# Substitutions in a nanobody against nucleoid-associated protein JO225_14110

The target is nucleoid-associated protein JO225_14110 from a Vulcanimicrobiota bacterium.

Target sequence: MNNQMMNQLRKMQQEMAKAQDEIQSTTVEGVAGGSVVKLTMAGDFRVTKIALDRSVVDADDVETLEDLIIAAFNDARGKAEEFAAKRMGSVTGGIKIPGM

Starting nanobody, numbered sequentially rather than by an antibody scheme: EVQLQASGGGLVQAGGSLRLSCAASGRTFIIHSMAWFRQAPGKEREFVTAILGRRGYPSYTDSVKGRFTISRDNAKNTVYLEMNSLKPEDTAVYYCATRAPGRSGSIQLTSSYDYWGQGTQVTVSS

Structure prediction before any mutation:
């Protein structure tokens, strides 16, 4: 009986570690301005790439580019949060784990 | 000082369409960035869409993507919001807003905008 509980706990811990590894290696894309700014983000929120359409690079209007980068980053962060929550939820049965 | 006038609201059945306008007047300057926000009764004012920069780059909140289109007529200093496939959840007062030249920041925050229109009521019946 105690061995069955310990095996179930170990299996859950293994699935959680697997889910965390998948989250960190998975990327999402945030976009802004009709996709003139594209930002690639890993599930641990590291930005791995930014792609800019040439039209948005304008020395006379730097503020627009700043706005669009912020918007693309926030779009990517929302997608990364959603992916991480869904992937970890499939392991925990929807039980929220503090600090994750 | 910029004055903004939002218009074009009304009562429409679900699935219908409306076109909102936001005209800038008062002290004239070229408005490069304009946003639409909306406020339903009992809720905070929330971001809907913006058109940014001289080339007019659009941005949309997820709940309106594919249904709403923002556009601009620079000659008339006016921004438009074409709203299609309207839902009861779209019922709100719609406000247009802009900001002083040289400002940047999160387009979704009301604190990023210096000038606000009065707003126009959109009511979508089921």
């Amino acid at each position: 009986m105690n061995n069955q509980m310990m095996n179930q706990l170990r299996k859950m811990q293994q699935e959680m570690a697997k889910a965390q590894d998948e989250i960190q290696s998975t990327t999402v894309e945030g976009v802004a301005g009709g996709s003139v700014v594209k930002l690639t983000m890993a599930g641990d929120f590291r930005v791995t790439k930014i792609a800019l359409d040439r039209s948005v690079v304008d020395a006379d209007d730097v503020e627009t580019l700043e706005d669009l980068i912020i918007a693309a980053f926030n779009d990517a962060r929302g997608k990364a949060e959603e992916f991480a929550a869904k992937r970890m939820g499939s392991v925990t049965g929807g039980i929220k784990i503090p600090g994750m | 000082e910029v004055q903004l006038q939002a218009s074009g609201g009304g009562l429409v059945q679900a699935g219908g369409s409306l076109r909102l306008s936001c005209a800038a007047s008062g002290r004239t300057f070229i408005i490069h960035s304009m946003a639409w926000f909306r406020q339903a009764p009992g809720k905070e004012r929330e971001f809907v869409t913006a058109i940014l920069g001289r080339r007019g780059y659009p941005s949309y909140t997820d709940s309106v993507k594919g249904r709403f289109t923002i556009s601009r007529d620079n000659a008339k200093n006016t921004v438009y919001l074409e709203m299609n496939s309207l839902k009861p959840e779209d019922t709100a007062v719609y406000y247009c807003a802009t900001r002083a030249p040289g400002r940047s920041g999160s387009i979704q925050l009301t604190s990023s905008y210096d000038y606000w229109g009065q707003g126009t009521q959109v009511t979508v019946s089921s």

All structures and binding effects here are computational predictions, and none comes from experiment.

## Step 1: R55G + P58T

If the binder takes on R55G + P58T, its predicted engagement with the target is greatly impaired. In the starting CDR2, R55 rests against target S55, while P58 lies on target G33 and makes backbone hydrogen bonds with target G33 and G34. The variant cannot be placed reliably, so its contacts are unknown. Adding a glycine while removing a proline may loosen the loop. The starting design remains the parent sequence.

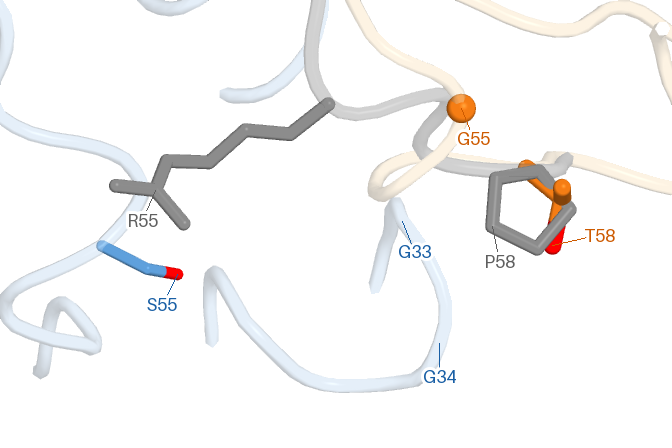
R55G + P58T overlaid on the earlier pose, with old side chains gray, new ones orange, and target G33, G34 and S55 blue. The close-ups each come from a single predicted structure, whose polar contacts are dashed; some don't hold up in repeat predictions, and the text doesn't count them.

## Step 2: I31K + S106Y

With I31K + S106Y, the binder is predicted to bind more readily. In CDR3, S106 only grazes target I70 and N74, whereas tyrosine packs against both, plausibly because its broad ring can reach and cover this helical surface. CDR1 position 31 makes no lasting contact before or after. The contacts point toward Y106, though neither substitution is tested alone. Both enter the parent sequence.

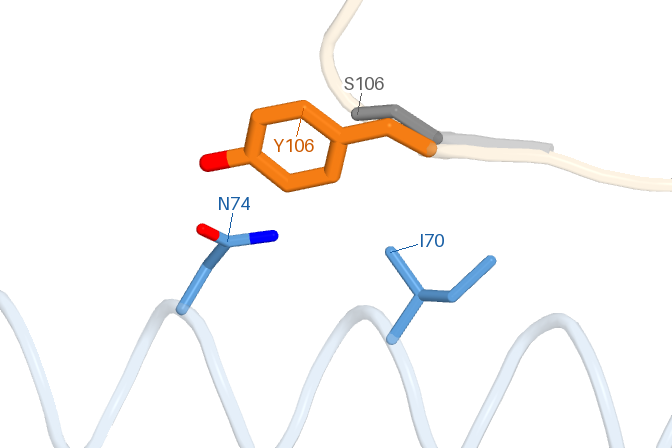
S106Y beside target I70 and N74.

## Step 3: G53L + Y57F + P58A + Y106L

Taken as a set, G53L + Y57F + P58A + Y106L appears to strongly disfavor modelled binding. The parent's Y57 in CDR2 nestles among target G33, V36, V56, T64 and L68 and hydrogen-bonds to target S55 and V56. Phenylalanine keeps the ring but lacks the hydroxyl. Leucine adds bulk where binder G53 skims target D61 and T64, and the binder also gives up its P58 and Y106 rings. No dependable pose emerges to separate these effects, and the parent sequence stays.

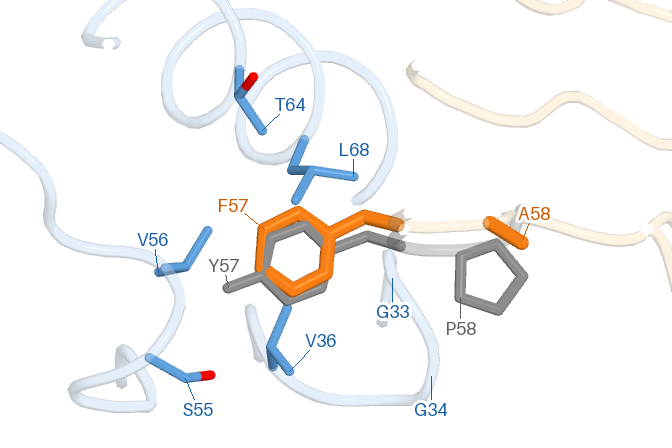
Y57F + P58A with target G33, G34, V36, S55, V56, T64 and L68.

## Step 4: S104T + G105N

The computed outcome of S104T + G105N is a less stable complex. In CDR3, S104 lies against target E63 and E66 and hydrogen-bonds to the latter, but threonine keeps none of this. Binder N105 hydrogen-bonds to target D67, as the glycine backbone does, and also reaches target I70. Elsewhere, binder K65 pairs with target D75 but nears the like-charged target K79, and CDR2 loses some contact with target S55 and V56. The losses seem to outweigh the gains, and neither substitution is kept.

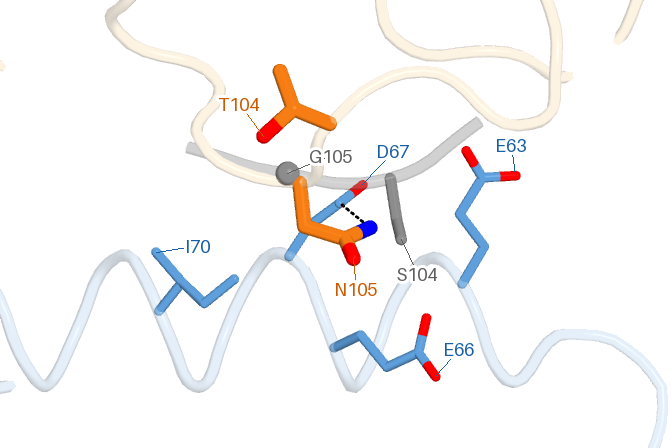
S104T + G105N near target E63, E66, D67 and I70.

## Step 5: L52G + R54L + Y57E + Y106W

The binder receives L52G + R54L + Y57E + Y106W, and predicted binding declines steeply. Glycine removes the CDR2 side chain that meets target L68, and R54L removes a positive charge near target D61. Y57E brings an acid to a largely nonpolar site on an already acidic face. With no trustworthy pose, the fit of binder W106 over target I70 and N74 cannot be judged. The set is dropped.

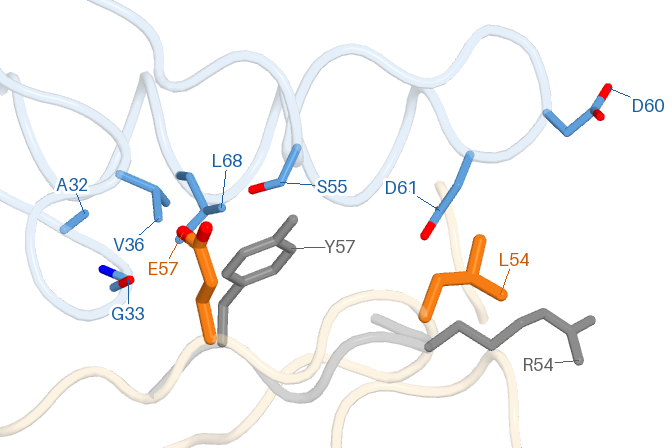
R54L + Y57E overlaid on the earlier pose, with target A32, G33, V36, S55, D60, D61 and L68.

## Step 6: S33R + Y106Q

If the binder adopts S33R + Y106Q, its engagement is expected to be impaired. In CDR1, S33 only brushes target D67, while arginine forms salt bridges with target D61 and E63. The backbone of binder G102 and R103 also gains hydrogen bonds to target E63. However, glutamine at 106 scarcely reaches target I70 and N74, suggesting that new charge pairs do not make up for lost aromatic packing. The parent sequence is unchanged.

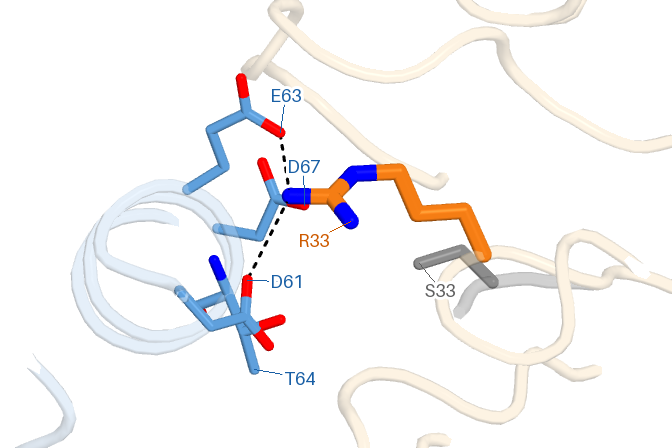
S33R with target D61, E63, T64 and D67.

## Step 7: R55Q + R99E

Carrying R55Q + R99E, the binder is predicted to bind less readily. R99 in CDR3 forms a salt bridge with target D67, and glutamate replaces that attraction with a likely repulsion. Binder position 55 trades packing against target S55 for a hydrogen bond to its backbone, while binder Y57 loses some of its hydrogen bonding. The charge reversal is a plausible cause, though it is not isolated. Neither substitution carries forward.

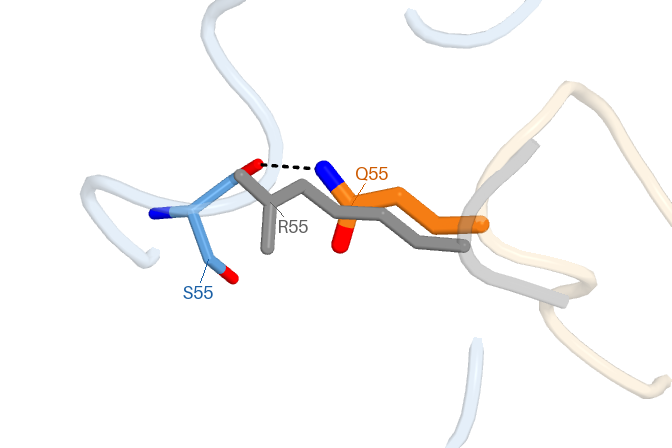
R55Q beside target S55.

## Step 8: R99L + I107L

As a pair, R99L + I107L appears to disfavor computed binding severely. Both CDR3 residues meet target D67 in the parent, R99 through its charge and I107 through packing. Leucine at 99 cannot form the salt bridge, and leucine at 107 changes the shape of the side chain. The variant finds no convincing placement and is discarded.

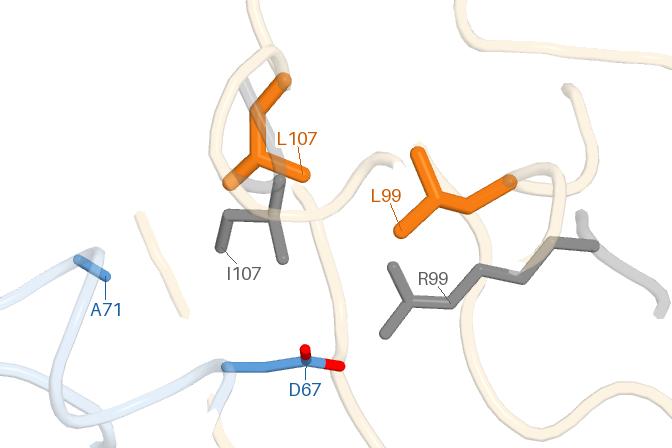
R99L + I107L near target D67 and A71.

## Step 9: Y57V + Y106L

The predicted outcome of Y57V + Y106L is a greatly destabilized complex. The binder loses the ring that sits by target V36 and L68 and the ring that covers target I70 and N74. Both replacements are hydrophobic, so size and flat shape probably matter at one or both sites, although no reliable pose shows this. The parent sequence keeps both tyrosines.

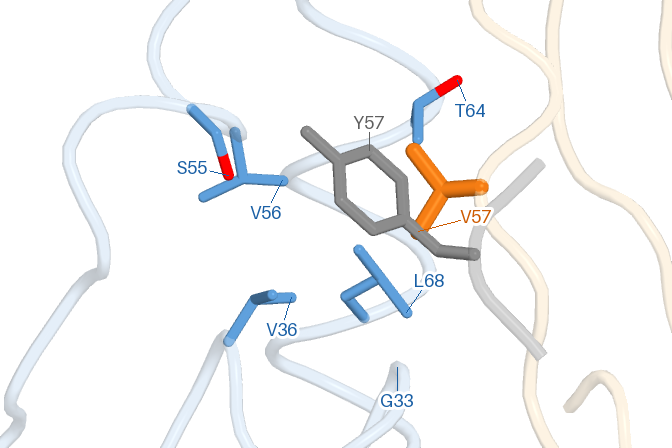
Y57V with target G33, V36, S55, V56, T64 and L68.

## Step 10: R54G + P58T + S104P + I107V

The binder is changed by R54G + P58T + S104P + I107V, and the result is a large decline in predicted binding. The pose shifts. Binder G54 loses a faint contact with target D61, T58 only skims target G33, and P104 lets go of target E63 and E66. Binder V107 still packs against target D67 and adds a backbone hydrogen bond, but binder G105 loses its own. A new salt bridge from binder R55 to target D61 apparently cannot compensate. The parent sequence stays.

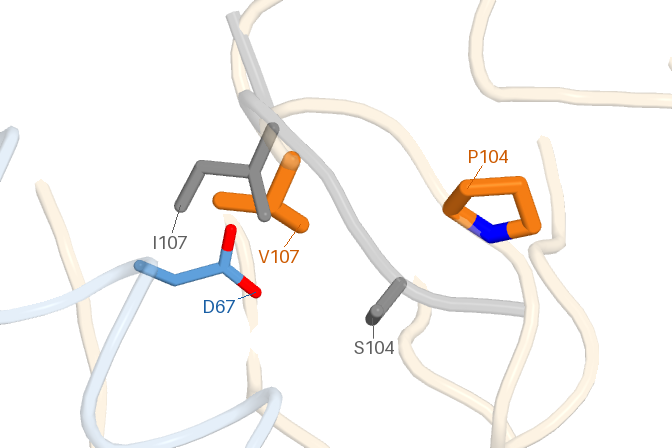
S104P + I107V near target D67, with the old binder overlaid on the new pose.

## Step 11: H32T + P58T + Y106F + I107Y

If the binder takes on H32T + P58T + Y106F + I107Y, its engagement is expected to be enhanced. Binder F106 keeps target I70 and N74 and adds A71, and position 107 moves from target D67 to that same alanine. Neighboring rings plausibly suit this spot because the small alanine lets them approach the helix.

Binder T32 and T58 make no lasting contact, so the backbone bond from P58 to target G33 is dispensable here. The backbone of binder R54 gains a hydrogen bond to target D61, while binder L52 leaves target L68 and binder Y57 loses its bonds to target S55. All four substitutions enter the parent sequence, with their separate contributions unresolved.

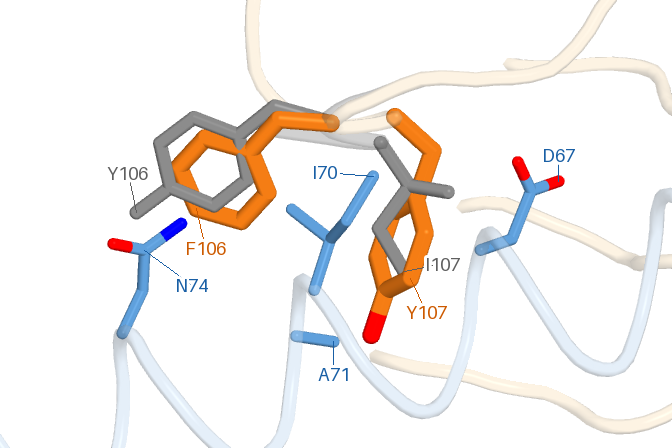
Y106F + I107Y beside target D67, I70, A71 and N74.

## Step 12: R55L + S112V

With R55L + S112V, the modelled binder binds less readily. Leucine packs against target S55 more closely than the parent's arginine, and CDR3 position 112 has no lasting contact in either form. These contacts do not explain the decline, though losing a positive charge near an acidic surface may contribute. The pair is dropped.

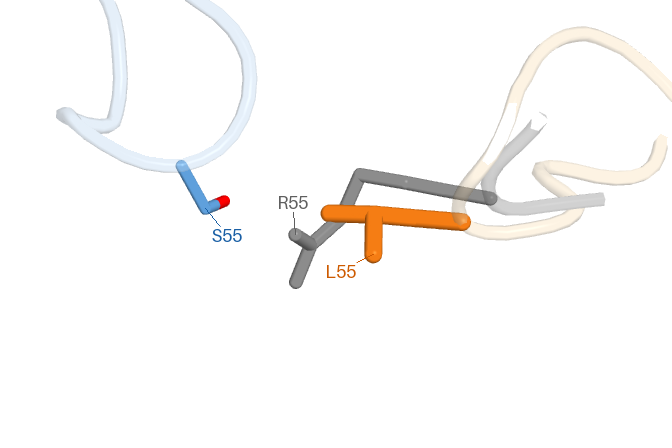
R55L beside target S55.

## Step 13: R54D + S104M

Taken together, R54D + S104M appears to strongly disfavor predicted binding. Binder position 54 loses its backbone hydrogen bond to target D61 and sets a like charge beside it. Methionine at 104 keeps none of serine's contacts with target E63 and E66, and binder G105 loses its bond to target D67. Binder R55 gains a salt bridge to target D61 and binder Y107 meets target D67, but these seem too little to offset the damage. The parent sequence stands.

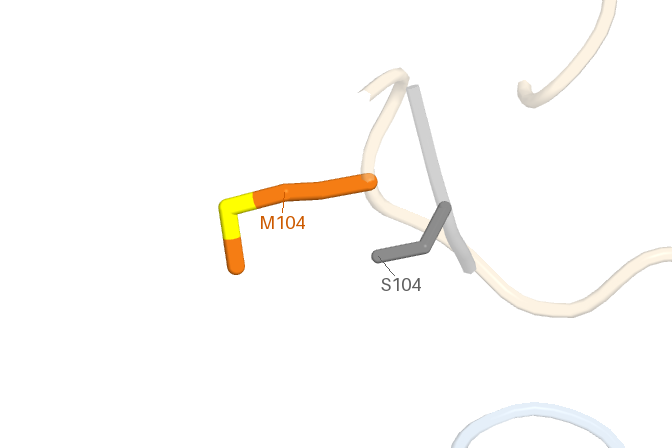
S104M with the old binder overlaid on the new pose and no target residue close enough to draw.

## Step 14: G53Y + Y107N

The computed outcome of G53Y + Y107N is a far less stable complex. Tyrosine may crowd the place where binder G53 skims target D61 and T64, while asparagine removes the ring lying on target A71. Either could matter, and the pose is too uncertain to tell. Neither is kept.

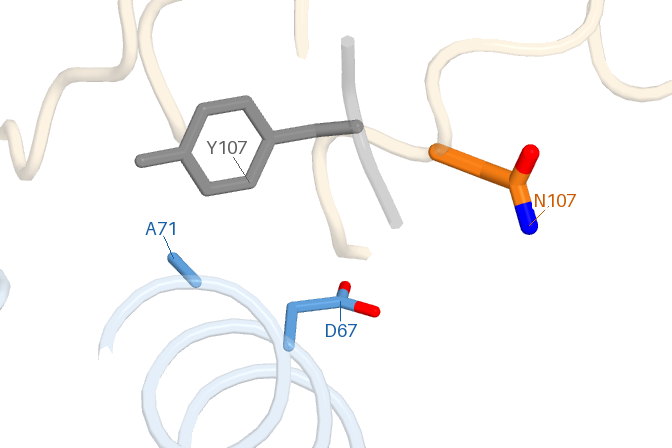
Y107N near target D67 and A71.

## Step 15: F106Y + Y107V

The binder receives F106Y + Y107V, and predicted binding is about the same. Binder Y106 covers target I70, A71 and N74 as phenylalanine does, while V107 packs against target D67 instead of A71. Binder L52 regains target L68, and binder R54 loses its bond to target D61. Either ring thus seems acceptable at 106, and 107 need not be aromatic in this setting. The parent sequence retains F106 and Y107.

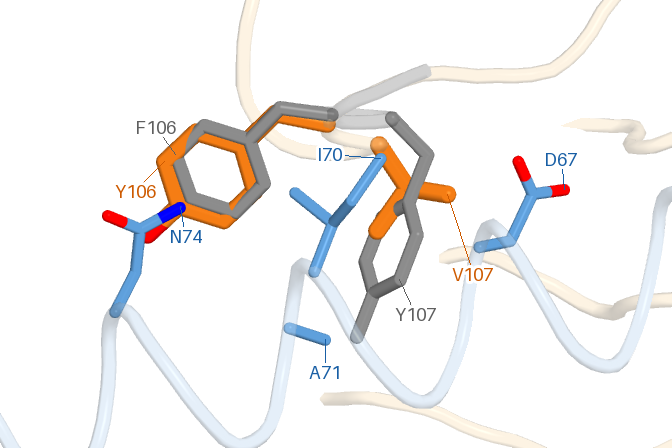
F106Y + Y107V with target D67, I70, A71 and N74.

## Step 16: G53T + R54H + R55T + F106E

If the binder adopts G53T + R54H + R55T + F106E, its predicted engagement is severely impaired. CDR2 gains bulk at 53 and loses the arginines next to target D61 and S55. CDR3 swaps the ring over target I70, A71 and N74 for an acid. No credible pose results, but both the lost ring and the more negative charge would be expected to suit this surface poorly. The set is discarded.

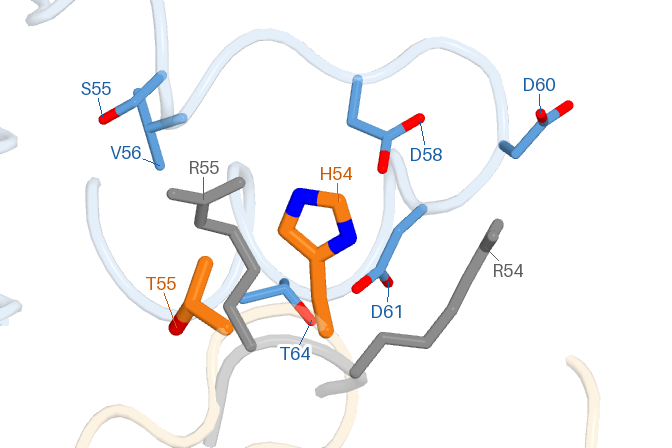
R54H + R55T overlaid on the earlier pose, with target S55, V56, D58, D60, D61 and T64.

## Step 17: G53N + R99N

Bearing G53N + R99N, the binder is predicted to bind far less readily. Asparagine at 99 is shorter than arginine and has no charge to pair with target D67. At 53 it adds a side chain near target D61 and T64, where glycine may provide clearance or a needed backbone shape. The complex cannot be modelled with confidence, and the parent sequence stays.

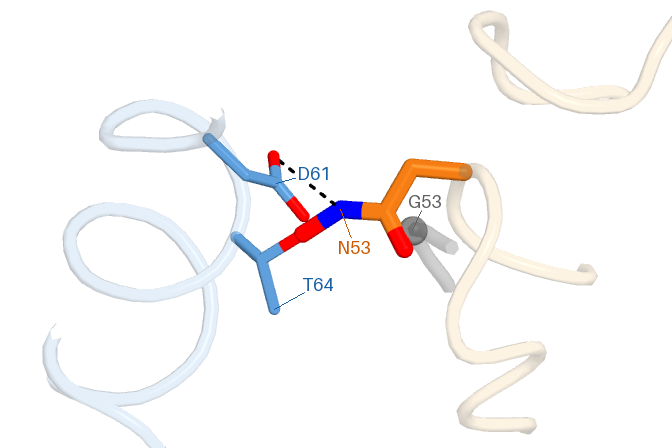
G53N near target D61 and T64.

## Step 18: S33P + Q108E

As a pair, S33P + Q108E appears to favor computed binding. Like serine, binder P33 only brushes target D67, and CDR3 position 108 has no lasting contact before or after. The differences lie elsewhere: binder K31 gains a salt bridge to target D61, binder L52 packs against target D67, and binder R54 loses its backbone bond to target D61. Proline may shape CDR1 so that K31 faces the acid, though its effect is not isolated. Both substitutions are kept.

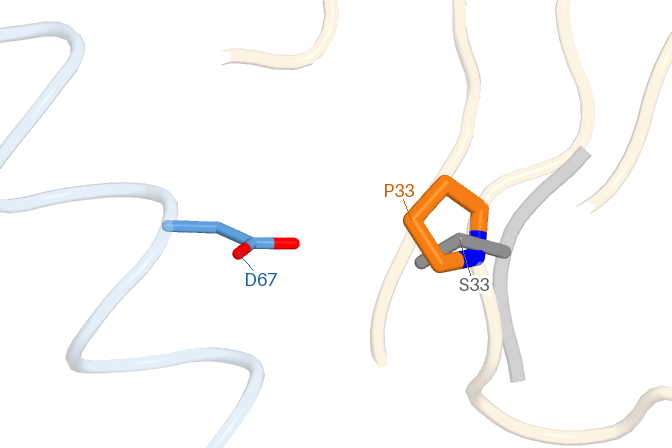
S33P beside target D67.

## The resulting design: I31K + H32T + S33P + P58T + S106F + I107Y + Q108E

The best design overall comes from step 18 and builds on steps 2 and 11. Its predicted binding is far better than that of the starting nanobody, and its interface is modelled with moderate confidence.

Final sequence: EVQLQASGGGLVQAGGSLRLSCAASGRTFIKTPMAWFRQAPGKEREFVTAILGRRGYTSYTDSVKGRFTISRDNAKNTVYLEMNSLKPEDTAVYYCATRAPGRSGFYELTSSYDYWGQGTQVTVSS

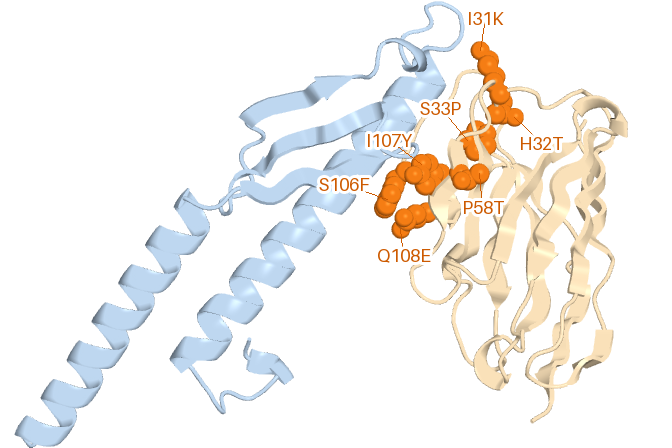
The whole final complex, with the target pale blue, the binder pale orange, and side chains that differ from the start as orange spheres.

## What the predictions favor against this target

The predictions favor aromatic packing at two sites. Binder Y57 sits among target G33, V36, V56, T64 and L68, with binder L52 against target D67 and L68. Phenylalanine or tyrosine at binder 106 covers target I70, A71 and N74. The neighboring position 107 is more tolerant, with tyrosine and valine both appearing in comparable designs.

The target's acids call for positive charges and hydrogen-bond donors. Binder R99 pairs with target D67, and binder K31 with target D61 and E63. Small residues suit the nearby stretch of CDR3, where S104 bonds to target E66 and the G105 backbone to target D67.

The predictions disfavor enlarging binder G53, replacing Y57, R99 or S104, removing the ring at 106, giving up R54 or R55, and placing acids next to target D61 or D67. Each of these appears only alongside other substitutions, so the advice rests on recurring patterns. Extra salt bridges do not rescue the variants that also lose the ring at 106 or the serine at 104.